Student: The target is a pyridoxamine 5'-phosphate oxidase N-terminal domain-containing protein from Desulfovibrionaceae: MTDTAQLSSCQELISKQNILVLATQGKDGVHTSLMAYANSADCREIYMVSGKGSQKWQNLLQNPQVSLLIDDREGKIPGKRHKIKALTVKGTFSPVASETEIKMITDAIAETAPSIAAVFSGPGNSIIRISLESFQMLNGPQDSFYIEL

The starting design is a 94-residue minibinder: NPDLDDFNFEDFEYQVFLMEDIFDIIKEYKDEFKKAFDSGSMDKFIRLVRRVYKDKNDDDEDSEEILKNMMKLLTYKKNDPRFIRTLRRVLFKR

The predicted pose of the binder on its target:
Amino acid sequence: MTDTAQLSSCQELISKQNILVLATQGKDGVHTSLMAYANSADCREIYMVSGKGSQKWQNLLQNPQVSLLIDDREGKIPGKRHKIKALTVKGTFSPVASETEIKMITDAIAETAPSIAAVFSGPGNSIIRISLESFQMLNGPQDSFYIEL
Amino acid sequence: NPDLDDFNFEDFEYQVFLMEDIFDIIKEYKDEFKKAFDSGSMDKFIRLVRRVYKDKNDDDEDSEEILKNMMKLLTYKKNDPRFIRTLRRVLFKR
């Protein structure tokens, strides 16, 4: 598989799925959360919404480095686990504070993730913006590749 | 109803998952939900969500709790212009 085909397969998985596992780290250790997400059109950013009182939000303020797991296990027929794609994404959180950025990101979310747009409202909301840095794809038990972005 | 007052509206992750289930219902019965939306009555719209959910799901305790929370979320959002705009986009997206 060529480098261009490898990148495209990661981007396809990101664009086709809508739920991921977010791993964050703070002073109390590692925390994982199941999160609905949206992605930027170029698949270089991922957006989520969380409350400012959540453990994941507090962890991100202490340590902006994250790991994300995106996979297509849902909908796989029993006996076809070897066809599951599992993507580990490393990234960095950056807060979204300006009114202009909030509007741009919420408009982008509304295009691809209306369920997130539907619940996002008011100043109590927190946008988790992740800049994506690397992809590690496991395409079945014997096929893996790594991309630095 | 005092049970309506205990819903945690700041649990955004849970609300998003509820809304995904709601939008799945809406998309499956899109023509019916377009008519309900065009009626101008969000109460009619919400009742249609309840009816379709009950038709598709068992009456077990877990399904009833999810439906209760869906109704609370929709009732909370029914007059929110951002939510109405999002519904319009989902129903009439080109």

Where do they meet?

Tutor: Every structure and outcome here is computed, not measured. The site centres on the target's helical stretch from Pro114 to Val119, along with strand residues Ala36, Val49 and Ser50. The binder covers it mainly with helix 2, helix 6 and the loop residue Phe12. This is our initial working design, against which mutants are compared.

Student: What happens with E10R, Q15M and F23N?

Tutor: The modelled interface deteriorates sharply, and the mutant has no reliable placement. In the working design, loop residue Glu10 grazes target Gly51, while in helix 2 Gln15 meets target Val119 and Phe23 covers Pro114, Ser115 and Ala118. A small, polar asparagine probably suits that largely nonpolar patch poorly.

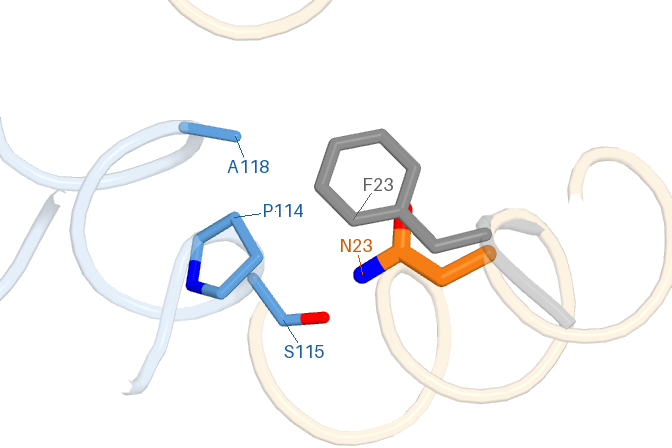
F23N beside target Pro114, Ser115 and Ala118, with the old side chain gray, the new one orange and target residues blue. In every panel, a dashed line is a polar contact in that particular model; the text counts only contacts that most of the models share.

Student: And F12M, V16L and M19K?

Tutor: The modelled interface deteriorates badly, leaving the pose uncertain. Binder Phe12 normally lies against target Val49, Ser50 and Gly51, while Val16 and Met19 in helix 2 share target Ser115 and Val119. Burying lysine's charge there may be costly, though all three edits alter packing.

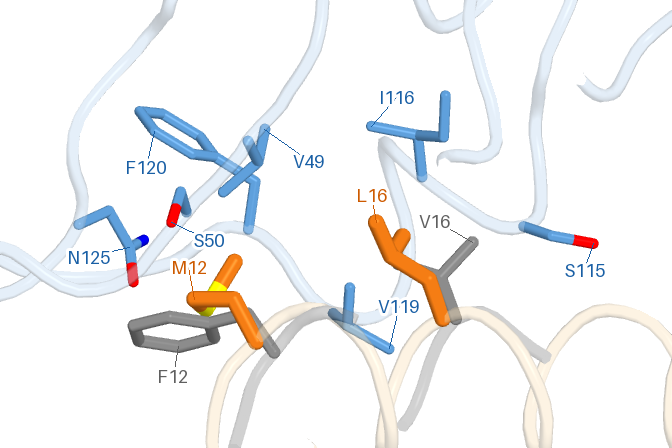
F12M and V16L near target Val49, Ser50, Ile116 and Val119.

Student: What about E13Q, E20D and D80P?

Tutor: They make the modelled interface deteriorate severely, with no dependable pose. In helix 2, Glu13 has a salt bridge to target Lys56 and Glu20 touches target Ser115; binder Asp80 has no stable partner. Proline might distort the loop at 80, but the contacts do not settle the cause.

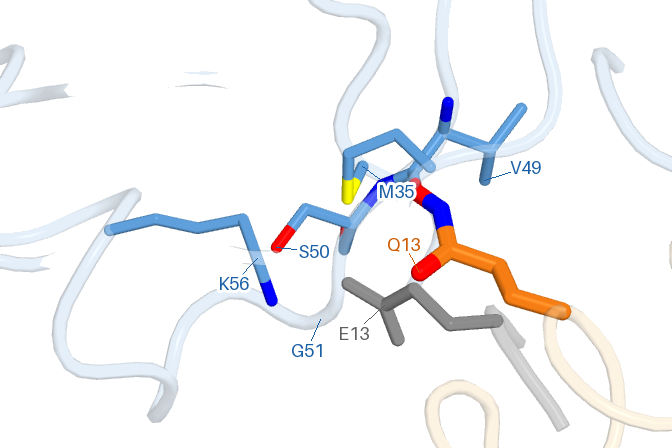
E13Q with target Met35, Ser50 and Lys56.

Student: How do F12L, F23Y and R82E fare?

Tutor: The modelled interface deteriorates. Binder Leu12 keeps most of phenylalanine's neighbours, and Glu82 in helix 6 rests on target Ser121, which arginine only brushes. However, binder Tyr23 loses target Ala118, and binder Phe17 loses target Met35. Thinner packing along helix 2 is a plausible reason.

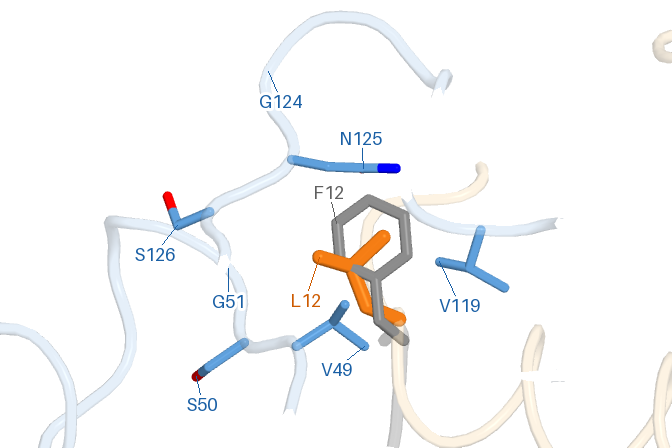
F12L among target Val49, Ser50, Gly51 and Asn125.

Student: What follows from F12N, E20K and F23L?

Tutor: Here too the modelled interface deteriorates, and the new contacts are uncertain. The binder gives up rings that cover target Val49 and Pro114, and reverses a charge beside target Ser115. Any of these could contribute.

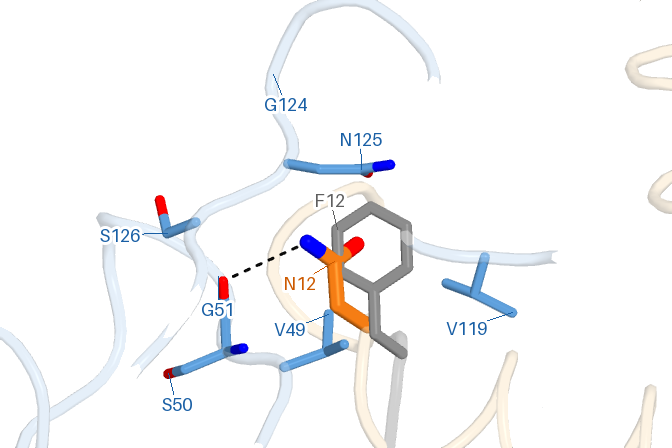
F12N beside target Val49, Ser50 and Gly51.

Student: And the mutant with E13Y, K77S and T86Y?

Tutor: Its modelled interface deteriorates greatly, and no clear pose emerges. Lys77 in binder helix 5 hydrogen-bonds to the backbone of target Val119, which serine may not reach. Tyrosines could also crowd the spaces where binder Glu13 meets target Ser50 and binder Thr86 meets target Pro114 and Ala118.

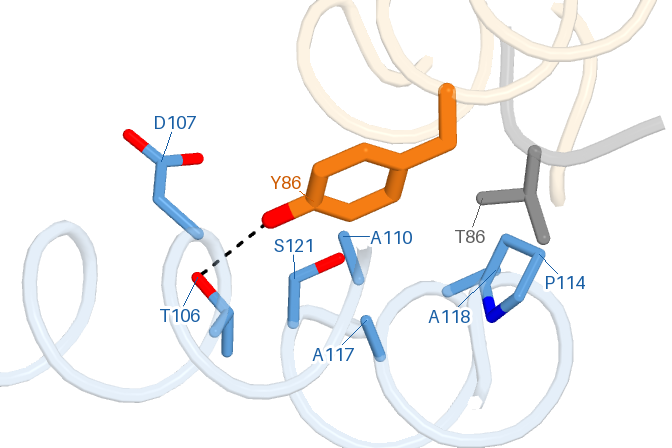
T86Y near target Ala110, Pro114, Ala117 and Ala118.

Student: What do F12Y, K77V and F83K do?

Tutor: The modelled interface deteriorates steeply, without a trustworthy placement. Valine cannot supply binder Lys77's side-chain hydrogen bond, and lysine puts a charge where Phe83 in helix 6 covers target Ala118. Both seem unfavorable, and the added hydroxyl at 12 cannot be judged separately.

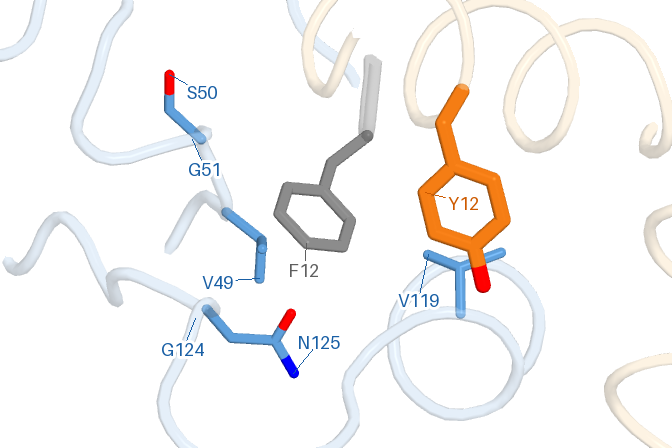
F12Y with target Val49, Ser50, Gly51 and Asn125.

Student: How about E13K, V16M and F23M?

Tutor: The modelled interface holds about level, so the working design stays. The pose shifts: binder Lys13 leaves target Ser50 and Lys56 for Ile19 and Leu34, binder Met16 retains target Ala36 and Ile116, and binder Met23 keeps only target Ser115. New contacts with target Ser121 and Pro123 may compensate, and the Lys56 salt bridge appears dispensable.

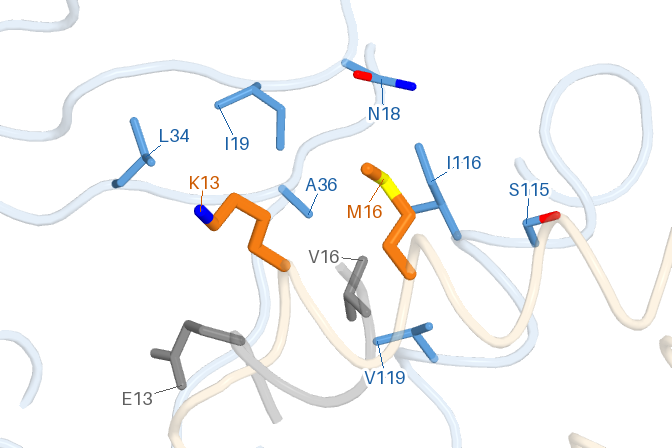
V16M and E13K near target Ile19, Leu34, Ala36 and Ile116.

Student: What comes of F17Y, E20L and F83Q?

Tutor: The modelled interface deteriorates markedly, and the pose is unresolved. Phe17 in helix 2 sits among target Ile19, Leu34, Met35 and Ala36, and binder Phe83 on target Ala118. Adding polarity at both may hurt, while Leu20 offers target Ser115 no polar side chain.

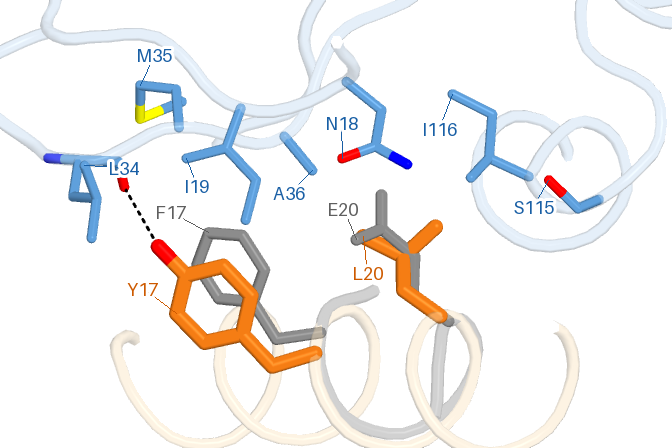
F17Y and E20L with target Ile19, Leu34, Met35 and Ser115.

Student: And E13G, M19F and E20D?

Tutor: The modelled interface improves, and this mutant becomes the working design. In a shifted pose, binder Gly13 has no lasting contact, Phe19 puts a ring on methionine's target partners Ser115, Ala118 and Val119, and Asp20 hydrogen-bonds to target Ser115, which glutamate merely touches. Binder Arg82 and Arg85 gain salt bridges to target Glu99 and Asp107, respectively. Together these may outweigh the packing lost by binder Val16 and Phe17. E20D also appears in an earlier losing mutant, so an edit's company matters.

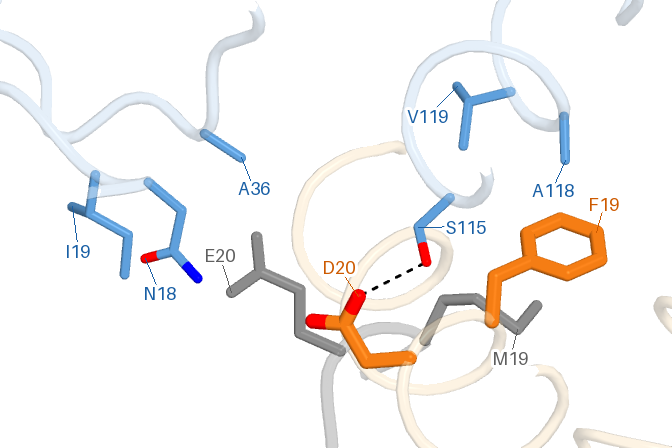
M19F and E20D beside target Ser115, Ala118 and Val119.

Student: From there, what about Q15Y and R82K?

Tutor: The modelled interface deteriorates sharply, with no reliable pose. Binder Gln15 now only skims target Val119, and tyrosine may be too bulky there. Lysine keeps binder Arg82's charge but perhaps not its fit against target Glu99, Ile102 and Ser121.

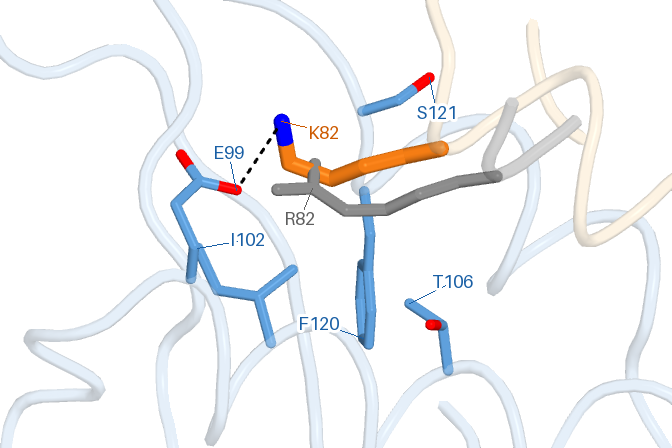
R82K near target Glu99, Ile102 and Ser121.

Student: What happens with D6N, F12H and V90Y?

Tutor: The modelled interface is about as good as before, and the edits are not kept. Position 6 in helix 1 stays without a regular partner. Binder His12 retains target Val49 and Ser50 but loses Gly51, Val119 and Asn125, and binder Thr86 loses packing against target Pro114. Tyr90 in helix 6 adds target Glu111 to its Pro114 contact, possibly offsetting this.

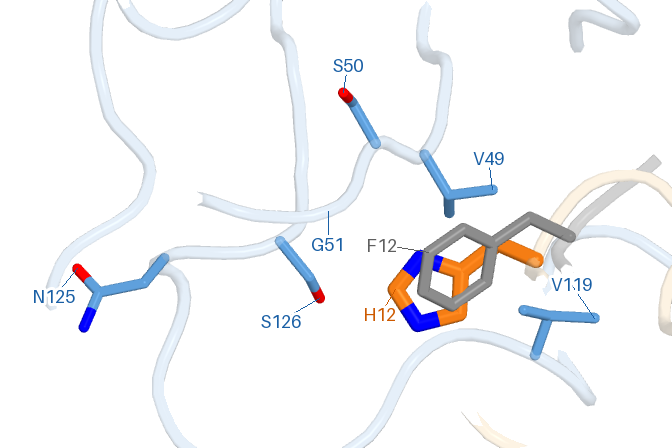
F12H with target Val49, Ser50 and Gly51.

Student: And F12A with F23M?

Tutor: With that pair, the modelled interface deteriorates. Binder Ala12 reaches only target Val49, and binder Met23 only target Pro114. A new hydrogen bond from binder Gln15 to target Asn125 apparently cannot replace the coverage of two rings.

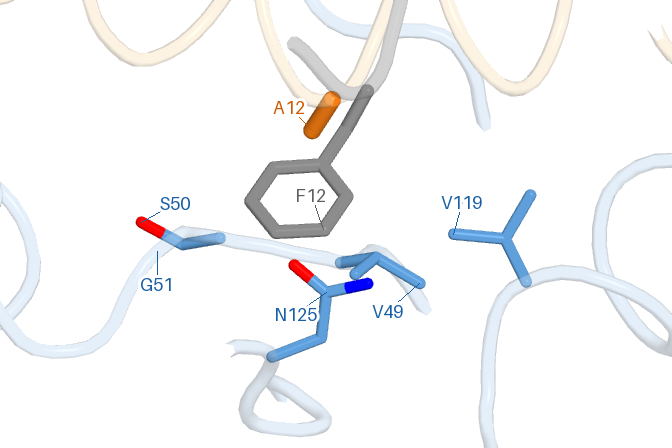
F12A beside target Val49, Ser50 and Asn125.

Student: How do F12K, F23Y and R82D turn out?

Tutor: The modelled interface deteriorates. Binder Lys12 keeps much of the packing and hydrogen-bonds to target Asn125, but binder Tyr23 again loses target Ala118. Binder Asp82 loses target Glu99 and Ile102, keeping Ser121. Repulsion from Glu99 may contribute.

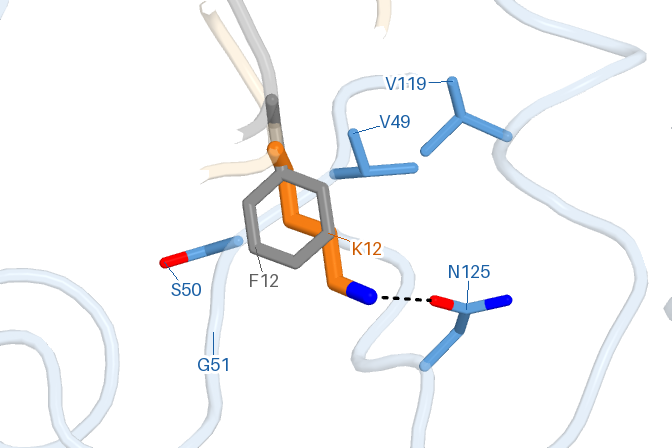
F12K among target Val49, Ser50, Val119 and Asn125.

Student: What about K78G and R82L?

Tutor: The modelled interface improves, and both edits join the working design. Position 78 in helix 5 has no persistent target contact either way. Binder Leu82 trades target Glu99 and Ile102 for Lys103, keeping Ser121. Leucine may suit the nonpolar stem of Lys103, though the glycine could also help indirectly.

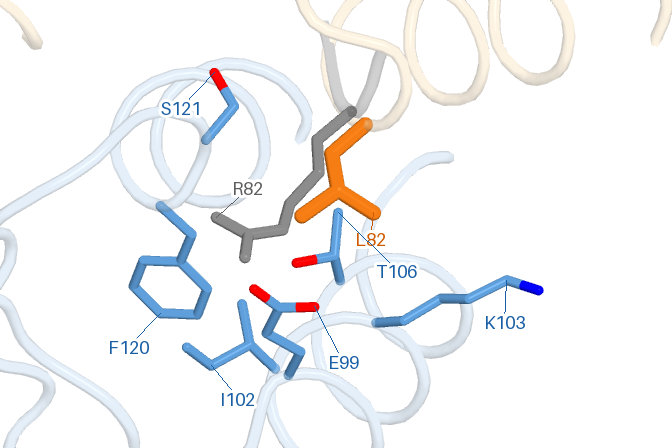
R82L near target Glu99, Ile102, Lys103 and Ser121.

Student: And V16I, T86V and R94N?

Tutor: With these the modelled interface improves, so all three are carried forward. Binder Ile16 keeps target Ala36 and Ile116 and adds Val119. Binder Val86 settles against target Pro114 and Ala117, which threonine only grazes, and the terminal Asn94 newly brushes target Glu111. Binder Phe19 gains a backbone hydrogen bond to target Ser115, while binder Asp80 loses some contact with the target's Ser121 and Gly122. Closer nonpolar packing is a likely explanation.

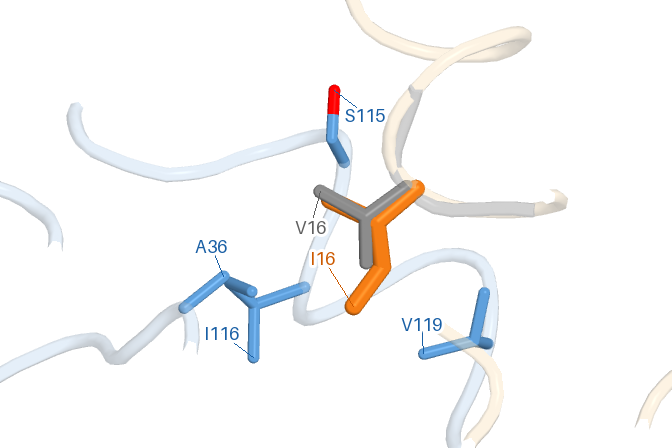
V16I with target Ala36, Ile116 and Val119.

Student: What do D20P, L82N and V90L do?

Tutor: The modelled interface deteriorates severely, leaving no credible placement. Proline removes binder Asp20's hydrogen-bonding side chain beside target Ser115 and may bend helix 2. The other edits could disturb packing against target Lys103 and Pro114.

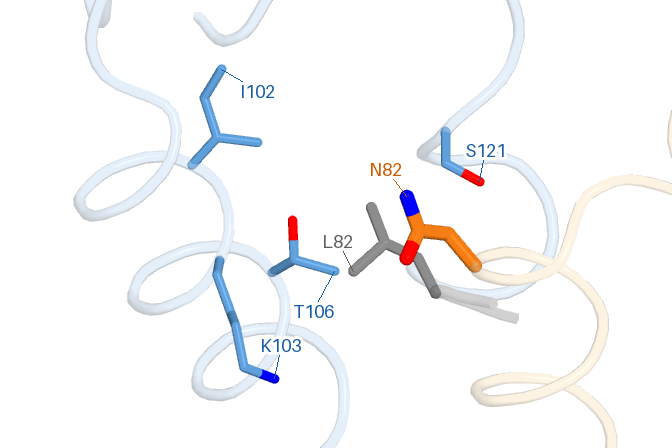
L82N beside target Ile102, Lys103 and Ser121.

Student: Which design is best overall?

Tutor: The one carrying E13G, V16I, M19F, E20D, K78G, R82L, T86V and R94N. Its interface is confidently modelled and greatly improved over the start: NPDLDDFNFEDFGYQIFLFDDIFDIIKEYKDEFKKAFDSGSMDKFIRLVRRVYKDKNDDDEDSEEILKNMMKLLTYKGNDPLFIRVLRRVLFKN

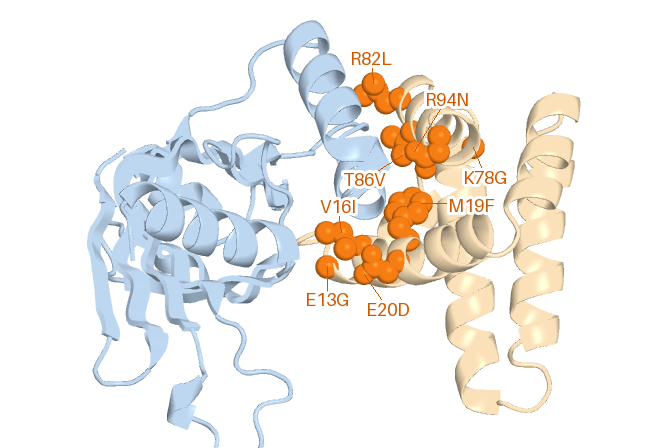
The final complex, with the target pale blue, the binder pale orange and side chains that differ from the start as orange spheres.

Student: So what does this target want from a binder?

Tutor: The predictions favor nonpolar cover over target Pro114 to Val119, supplied by Ile16, Phe19 and Phe23 in helix 2 and Phe83, Val86 and Val90 in helix 6. They also favor a ring at binder position 12 against target Val49 and Ser50, with histidine tolerated in one mutant, and leucine at 82 beside target Lys103.

Around that core, the favored design has polar anchors. Binder Asp20 hydrogen-bonds to target Ser115, binder Lys77 to target Ala118 and Ser121, and binder Arg85 and Arg89 pair with target Asp107. Salt bridges to target Lys56 and Glu99 appear optional.

The predictions disfavor mutants with lysine at 19, polar side chains at 83, asparagine or tyrosine at 23, short side chains at 77, acids at 82, tyrosine at 86, or proline at 20 or 80. Since every mutant combines edits, each preference is an inference about a position's share in the result.